# Reading a minibinder interface, one replacement at a time

The starting design is a 65-residue minibinder that rests its first and third helices against a carboxymuconolactone decarboxylase-like domain-containing protein from Mycobacteriales.

Target sequence: MTNENGQRAAAGLATMRGMLGPEVVERLTKRNEIAPNWHRWTTEVLFGDAWQGADLDLRTRSMITVAALIPLSFPRELGLHMRGALHNGVTIEELAAIIQHVGFYAGWPAAGQSLNILTEIASETVDDHVS

Starting binder sequence: HRSYSEDLDLLDRALNRFWEEAERNGLEAGERLFRSDLAEAGFSPEDREAYLKDARDAFRRYGRR

Modelled complex:
């Protein structure tokens, strides 16, 4: 492993754990035997390079990622990235606005399902705050 | 000779232990553990400090304290 590849791997692993949680890394590790390039590209390139870029800040990257996932019917991934967006400073109100805006262009039913996911996440945040 | 996959696994284990230690006993304790784990794994001093910077930055952004 070269120094530069190792730096991207460290950044990618740390970002996945901090922003999205340890389950994401565990799931990726299980795929390593079958698809070792998938693990490497996810860690080094997607999270270790693209997510580290200065051309868009973390908040903006999260909003774009959530927007792209709304019409794709991947509710687990969408939920993970909604939570990640909150960690990066996006608000519940902004996520709701993104969902509704995307719904006008990509489909109202997908937006409705996305609002259900956001509602669950918002109720967790309120429960954690008052508990 | 160690494969890239083995290096990645060692690095991931060190990052997990760093995170848990930093949450429990503070960032300095986590950093000491991380350096120790990577030294034992045979990473160079330069690589260890570079990877530590990424771990520290992520913990400051996302960690509890």
């Amino acid at each position: 492993m070269t120094n530069e590849n190792g730096q991207r791997a460290a950044a990618g692993l740390a970002t996945m754990r901090g922003m999205l949680g340890p389950e994401v890394v565990e799931r990726l590790t299980k795929r390593n035997e079958i698809a070792p390039n998938w693990h490497r590209w996810t860690t080094e390139v997607l999270f270790g390079d693209a997510w580290q870029g200065a051309d868009l800040d973390l908040r903006t990257r999260s909003m774009i990622t959530v927007a792209a996932l709304i019409p794709l019917s991947f509710p687990r991934e969408l939920g993970l990235h909604m939570r990640g967006a909150l960690h990066n400073g996006v608000t519940i109100e902004e996520l709701a606005a993104i969902i509704q805006h995307v719904g006008f262009y990509a489909g109202w039913p997908a937006a409705g399902q996305s609002l259900n996911i956001l509602t669950e996440i918002a109720s967790e945040t309120v429960d954690d705050h008052v508990s | 000779h160690r494969s890239y996959s083995e290096d990645l696994d060692l690095l991931d284990r060190a990052l997990n232990r760093f995170w848990e230690e930093a949450e429990r006993n503070g960032l300095e304790a986590g950093e000491r553990l991380f350096r120790s784990d990577l030294a034992e794994a045979g990473f160079s001093p330069e690589d260890r400090e570079a990877y530590l910077k990424d771990a520290r930055d992520a913990f400051r952004r996302y960690g509890r304290r």

On binder helix 1, Leu11 and Leu15 meet target Leu13, while Tyr4 hydrogen-bonds to target Glu44. Binder helix 3 follows the target's N-terminal helix, with Tyr51 over target Gly6, Gln7 and Ala10, and Tyr62 beside target Gly18 and Met19. All structures and binding changes described here are computed predictions, not measurements.

Each candidate makes a replacement in the parent, meaning the best design so far, and is compared with it.

## 1. L8V

Binder Leu8, on helix 1, rests against target His39. How does predicted binding shift, if at all, with L8V?

Result: It doesn't shift appreciably, and the parent stays. Valine only grazes target Met1, Ala9, Leu13 and His39, so leucine's extra reach appears to be dispensable here.

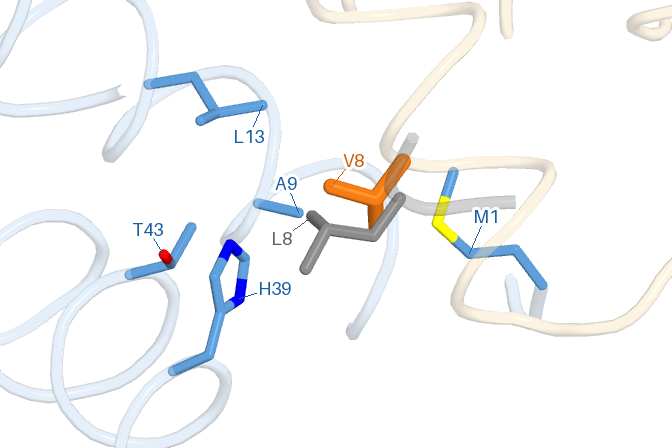
L8V beside target Met1, Leu13 and His39, with the old side chain gray, the new one orange and target residues blue. The close-ups each come from a single predicted structure, whose polar contacts are dashed; the discussion ignores those that don't recur across predictions.

## 2. A55V

Binder Ala55, on helix 3, just brushes target Ala14. Does A55V compromise binding relative to the parent?

Result: No, it is a large predicted improvement, and this candidate becomes the parent. Valine itself touches target Ala10 and Ala14 only lightly. Elsewhere, binder Leu8 reaches target Met1, binder Leu15 meets target Ala14, and binder Asp47 hydrogen-bonds to target Asn3. Binder Asn16 and Asp54 lose their packing against target Arg17 and Ala10, respectively. The added nonpolar bulk may help by adjusting how both helices sit.

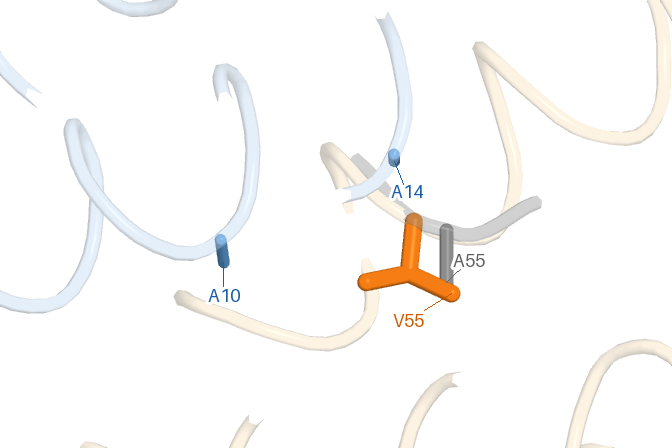
A55V with target Ala10 and Ala14.

## 3. Y51I

Binder Tyr51, on helix 3, covers target Gly6, Gln7 and Ala10. Does the Y51I candidate hold onto the target as well as the parent?

Result: No, it is predicted to hold on far less well, and it is set aside. Isoleucine meets the same residues, but binder Leu8 loses target Leu13, and binder Leu11 loses target Ala9 and Ala10. Glycine and alanine leave a shallow surface on a helix, which probably suits a flat ring better than a branched side chain.

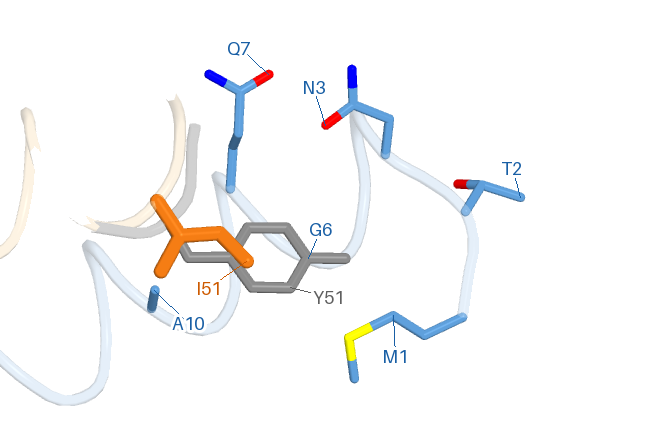
Y51I with target Gly6, Gln7 and Ala10.

## 4. Y51E

Y51E puts a negative charge where binder Tyr51 lies across target Gly6, Gln7 and Ala10. Would this make binding worse or better?

Result: Far worse, by prediction, so the parent stays. The candidate cannot be placed reliably on the target, which leaves no contacts to interpret. Plausibly, glutamate lacks the ring's broad face and is costly to remove from water against this uncharged patch.

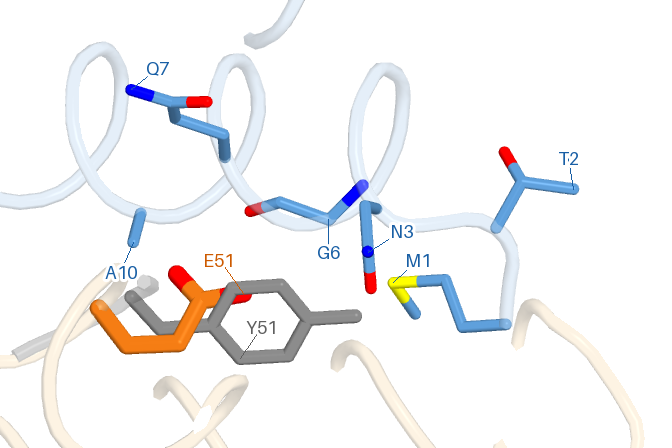
Y51E with target Asn3, Gly6, Gln7 and Ala10.

## 5. Y62L

Binder Tyr62, on helix 3, touches target Gly18, Met19 and His87 and hydrogen-bonds to target Asn88. How does Y62L rate as a change to binding?

Result: Most likely harmful, according to the prediction, and tyrosine is kept. Leucine contacts target Thr15 and Gly18 and forms a backbone hydrogen bond with target His87, but the links to target Met19 and Asn88 disappear. Contacts along binder helix 1 also rearrange. A polar aromatic side chain seems better able to span this site.

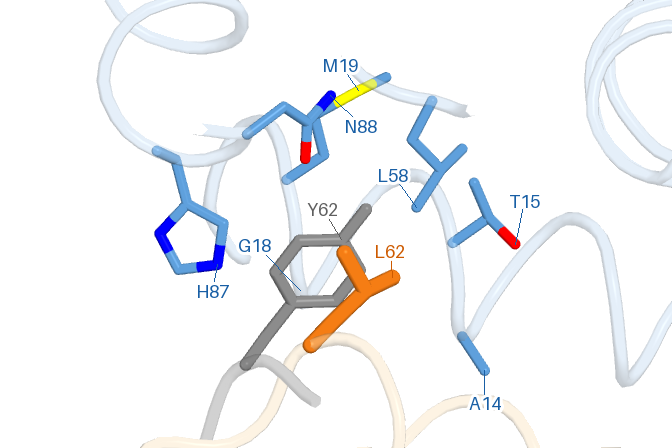
Y62L with target Thr15, Gly18, Met19, His87 and Asn88.

## 6. Y51R

Y51R trades the binder ring over target Gly6, Gln7 and Ala10 for a long, positive side chain. Which way, if any, does binding shift?

Result: Predicted binding shifts sharply downward, and the parent stays. Arginine keeps target Gly6 and Ala10 but loses Gln7. Binder Tyr4 and Asp7 both let go of target Met1, although binder Leu15 gains target Arg17. Length and flexibility apparently cannot substitute for the ring.

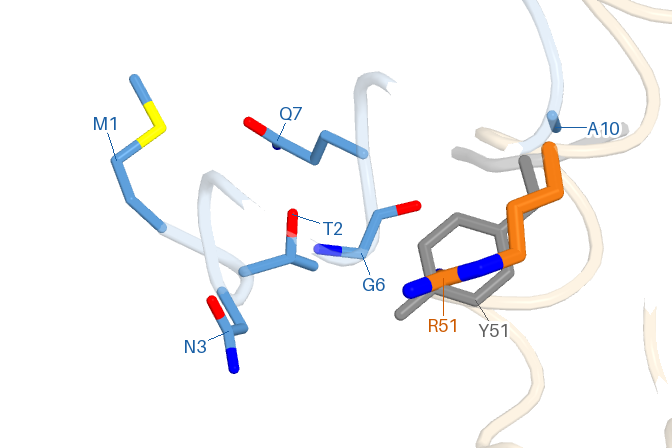
Y51R with target Met1, Gly6, Gln7 and Ala10.

## 7. D12A

Binder Asp12, on helix 1, forms a salt bridge with target Arg17 in the starting design, but in the parent it simply leans on target Leu13. Does D12A compromise binding?

Result: No, predicted binding improves, and D12A joins A55V in the parent. Alanine keeps the contact with target Leu13. Binder Asp9 and Arg13 now reach target Thr29, and binder Leu8 gains target Thr43 while losing Met1. A small nonpolar group is probably a better neighbour for leucine than a carboxylate, and may let the helix settle closer.

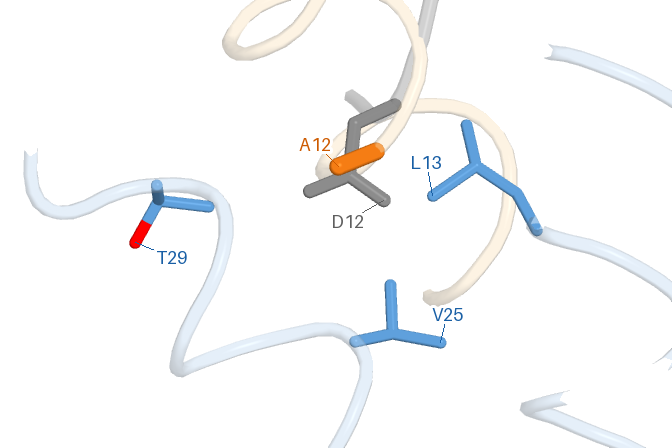
D12A with target Leu13, Val25 and Thr29.

## 8. Y62W

Binder Tyr62 now sits against target Gly18, Met19, His87 and Asn88, hydrogen-bonding to the last. Does the Y62W candidate hold on as well as the parent?

Result: Yes, about as well in the prediction, so tyrosine stays. Tryptophan preserves the hydrogen bond to target Asn88, still meets Gly18, Met19 and His87, and adds target Thr15 and Leu58. Losses elsewhere, including the bond from binder Asp47 to target Asn3, may offset the wider coverage. Either polar aromatic seems to serve.

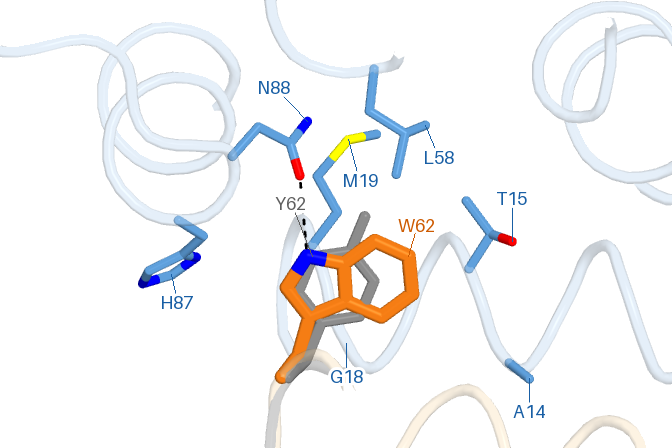
Y62W with target Thr15, Met19, Leu58, His87 and Asn88.

## 9. E6Q

Binder Glu6, on helix 1, has no lasting contact with the target. Would removing its charge with E6Q make binding worse or better?

Result: Neither, as modelled, and the parent is unchanged. Glutamine finds no steady partner either, which likely explains why the charge matters little.

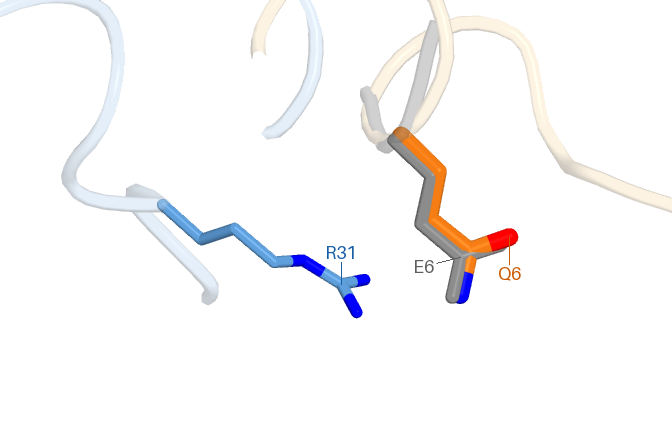
E6Q with target Arg31.

## 10. R13K

Binder Arg13, on helix 1, lies against target Thr29. How should R13K be rated for binding?

Result: Most likely neutral, by prediction, and arginine remains. Lysine also meets target Thr29, suggesting that either long, positive side chain can supply this contact.

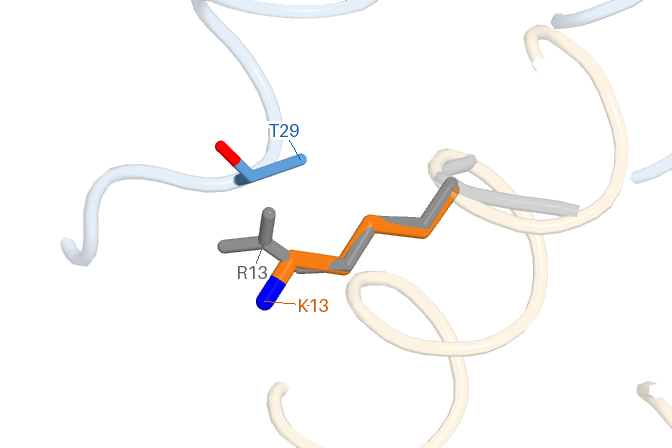
R13K with target Thr29.

## 11. L11A

Binder Leu11, on helix 1, nestles among target Met1, Ala9, Ala10 and Leu13. How does binding shift, if at all, with L11A?

Result: Computed binding shifts far downward, so leucine is kept. Alanine scarcely reaches target Leu13, and binder Tyr4 and Asp7 lose their hold on target Met1. Binder Asp54 gains target Ala10, but the shortened side chain probably leaves a gap in a central nonpolar cluster.

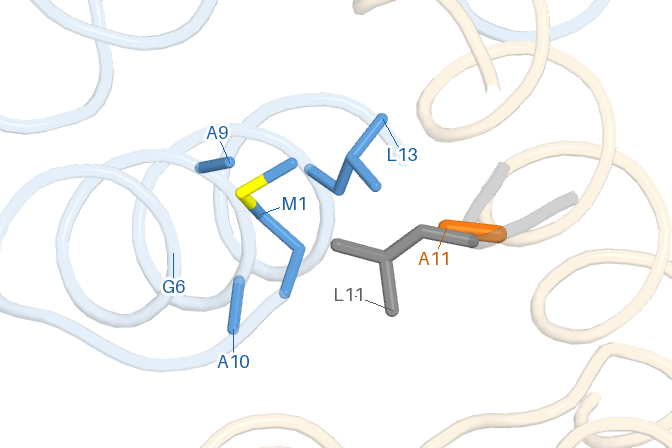
L11A with target Met1, Ala9, Ala10 and Leu13.

## 12. D7F

Binder Asp7, on helix 1, touches target Met1 and hydrogen-bonds to its backbone. Does D7F weaken binding relative to the parent?

Result: No, it is predicted to roughly match the parent, and it is not carried forward. Phenylalanine lies on target Gly6 and Ala9 instead, and binder Asp54 gains target Ala10. Meanwhile, binder Leu8, Leu11 and Ala12 lose target His39, Ala9 and Leu13, respectively. The gains and losses appear to cancel.

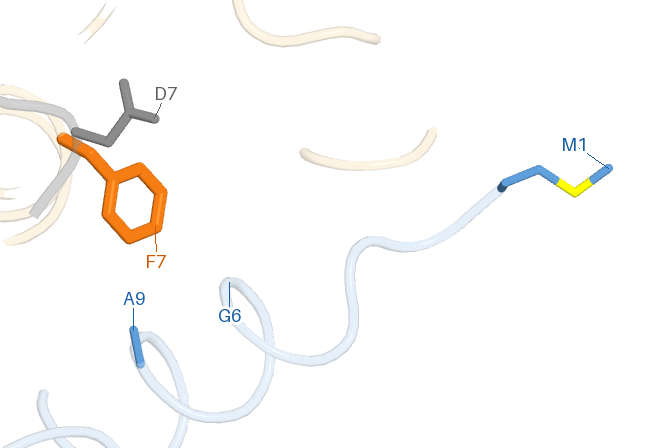
D7F with target Met1, Gly6 and Ala9.

## 13. L11F

L11F places a ring where binder Leu11 meets target Met1, Ala9, Ala10 and Leu13. Does this candidate hold onto the target as well as before?

Result: No, its predicted hold is much weaker, and the parent stays. Although larger, phenylalanine keeps only target Ala10 and Leu13, and neighbouring binder Ala12 and Arg13 lose target Leu13 and Thr29, respectively. Together with L11A, this suggests that the site depends on leucine's size and shape as well as its nonpolar character.

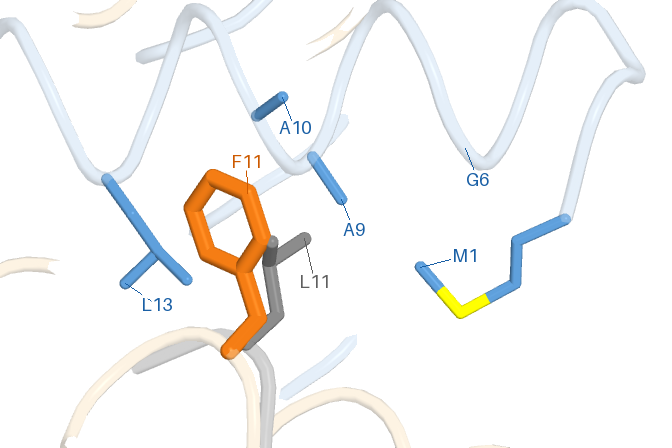
L11F with target Met1, Ala9, Ala10 and Leu13.

## 14. Y51S

Y51S keeps a hydroxyl but removes the binder ring covering target Gly6, Gln7 and Ala10. Would binding be worse or better?

Result: Worse, as computed, and tyrosine remains. Serine only skims target Gly6 and Ala10, and the bond from binder Asp47 to target Asn3 is among the losses elsewhere. The penalty is milder than with isoleucine, glutamate or arginine, perhaps because serine forfeits the ring without adding awkward bulk or charge.

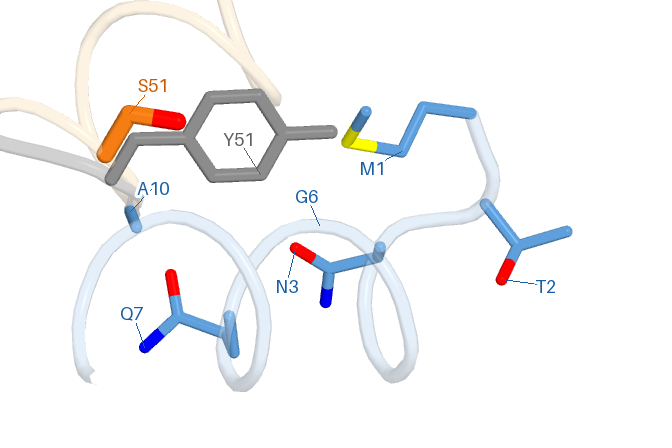
Y51S with target Asn3, Gly6, Gln7 and Ala10.

## 15. D54P

Binder Asp54, on helix 3, contacts target Ala11. How does D54P rate as a change to binding?

Result: Most likely beneficial, by prediction, and this candidate becomes the parent. Proline meets both target Ala10 and Ala11, while binder Tyr51 gains target Met1 and Asn3. Proline often disrupts helices, but here its compact nonpolar ring may suit the alanine surface better than a charged aspartate.

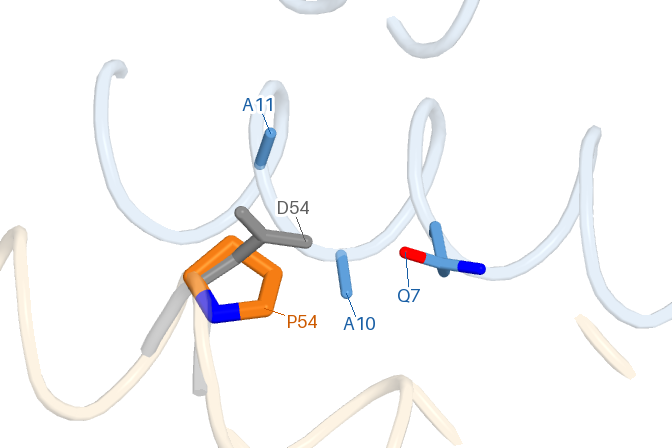
D54P with target Gln7, Ala10 and Ala11.

## 16. D9E

Binder Asp9, on helix 1, touches target Thr29. Does lengthening it with D9E shift binding?

Result: Predicted binding stays about the same, and aspartate is retained. Glutamate offers the same charge and the same contact with target Thr29, so its extra length seems to add little.

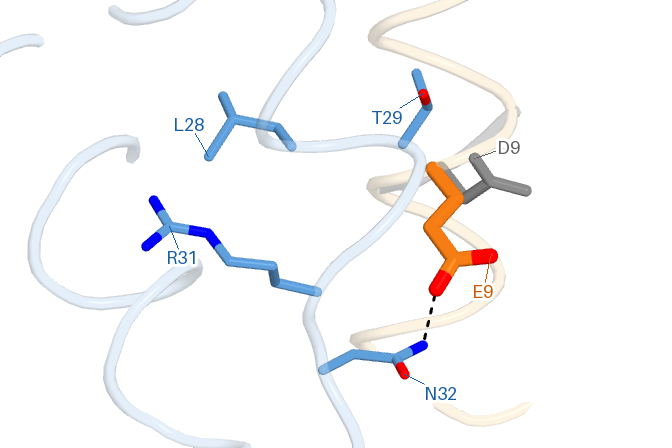
D9E with target Leu28, Thr29, Arg31 and Asn32.

## What this target wants from a binder

The best design is A55V+D12A+D54P. Its interface is modelled with confidence, and it is predicted to bind far better than the starting design.

Final binder sequence: HRSYSEDLDLLARALNRFWEEAERNGLEAGERLFRSDLAEAGFSPEDREAYLKPVRDAFRRYGRR

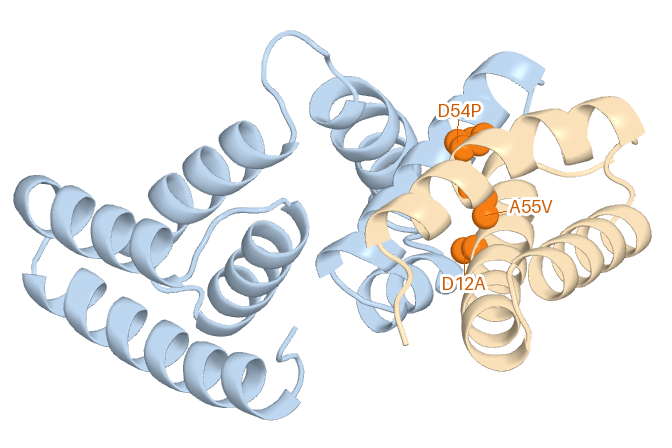
The final complex, with the target pale blue, the binder pale orange and the side chains of A55V+D12A+D54P as orange spheres.

The predictions favor a close, largely nonpolar fit along the target's glycine- and alanine-rich N-terminal helix. Of the binder positions tested, 11, 51 and 62 appear to carry the interface. The preferred choices are leucine at 11, among target Met1, Ala9, Ala10 and Leu13; tyrosine at 51, across target Gly6 and Gln7; and tyrosine or tryptophan at 62, reaching target Met19 and hydrogen-bonding to Asn88.

Around these anchors, the predictions favor compact nonpolar binder residues: Ala12 against target Leu13, Pro54 over target Ala10 and Ala11, and Val55 near target Ala14. Binder positions 6, 7, 8, 9 and 13 tolerate the replacements tried, without a clear gain. The changes to avoid, as modelled, are shrinking binder Leu11 or making it aromatic, trading binder Tyr51 for a branched, small or charged side chain, and giving up the polar ring at binder position 62.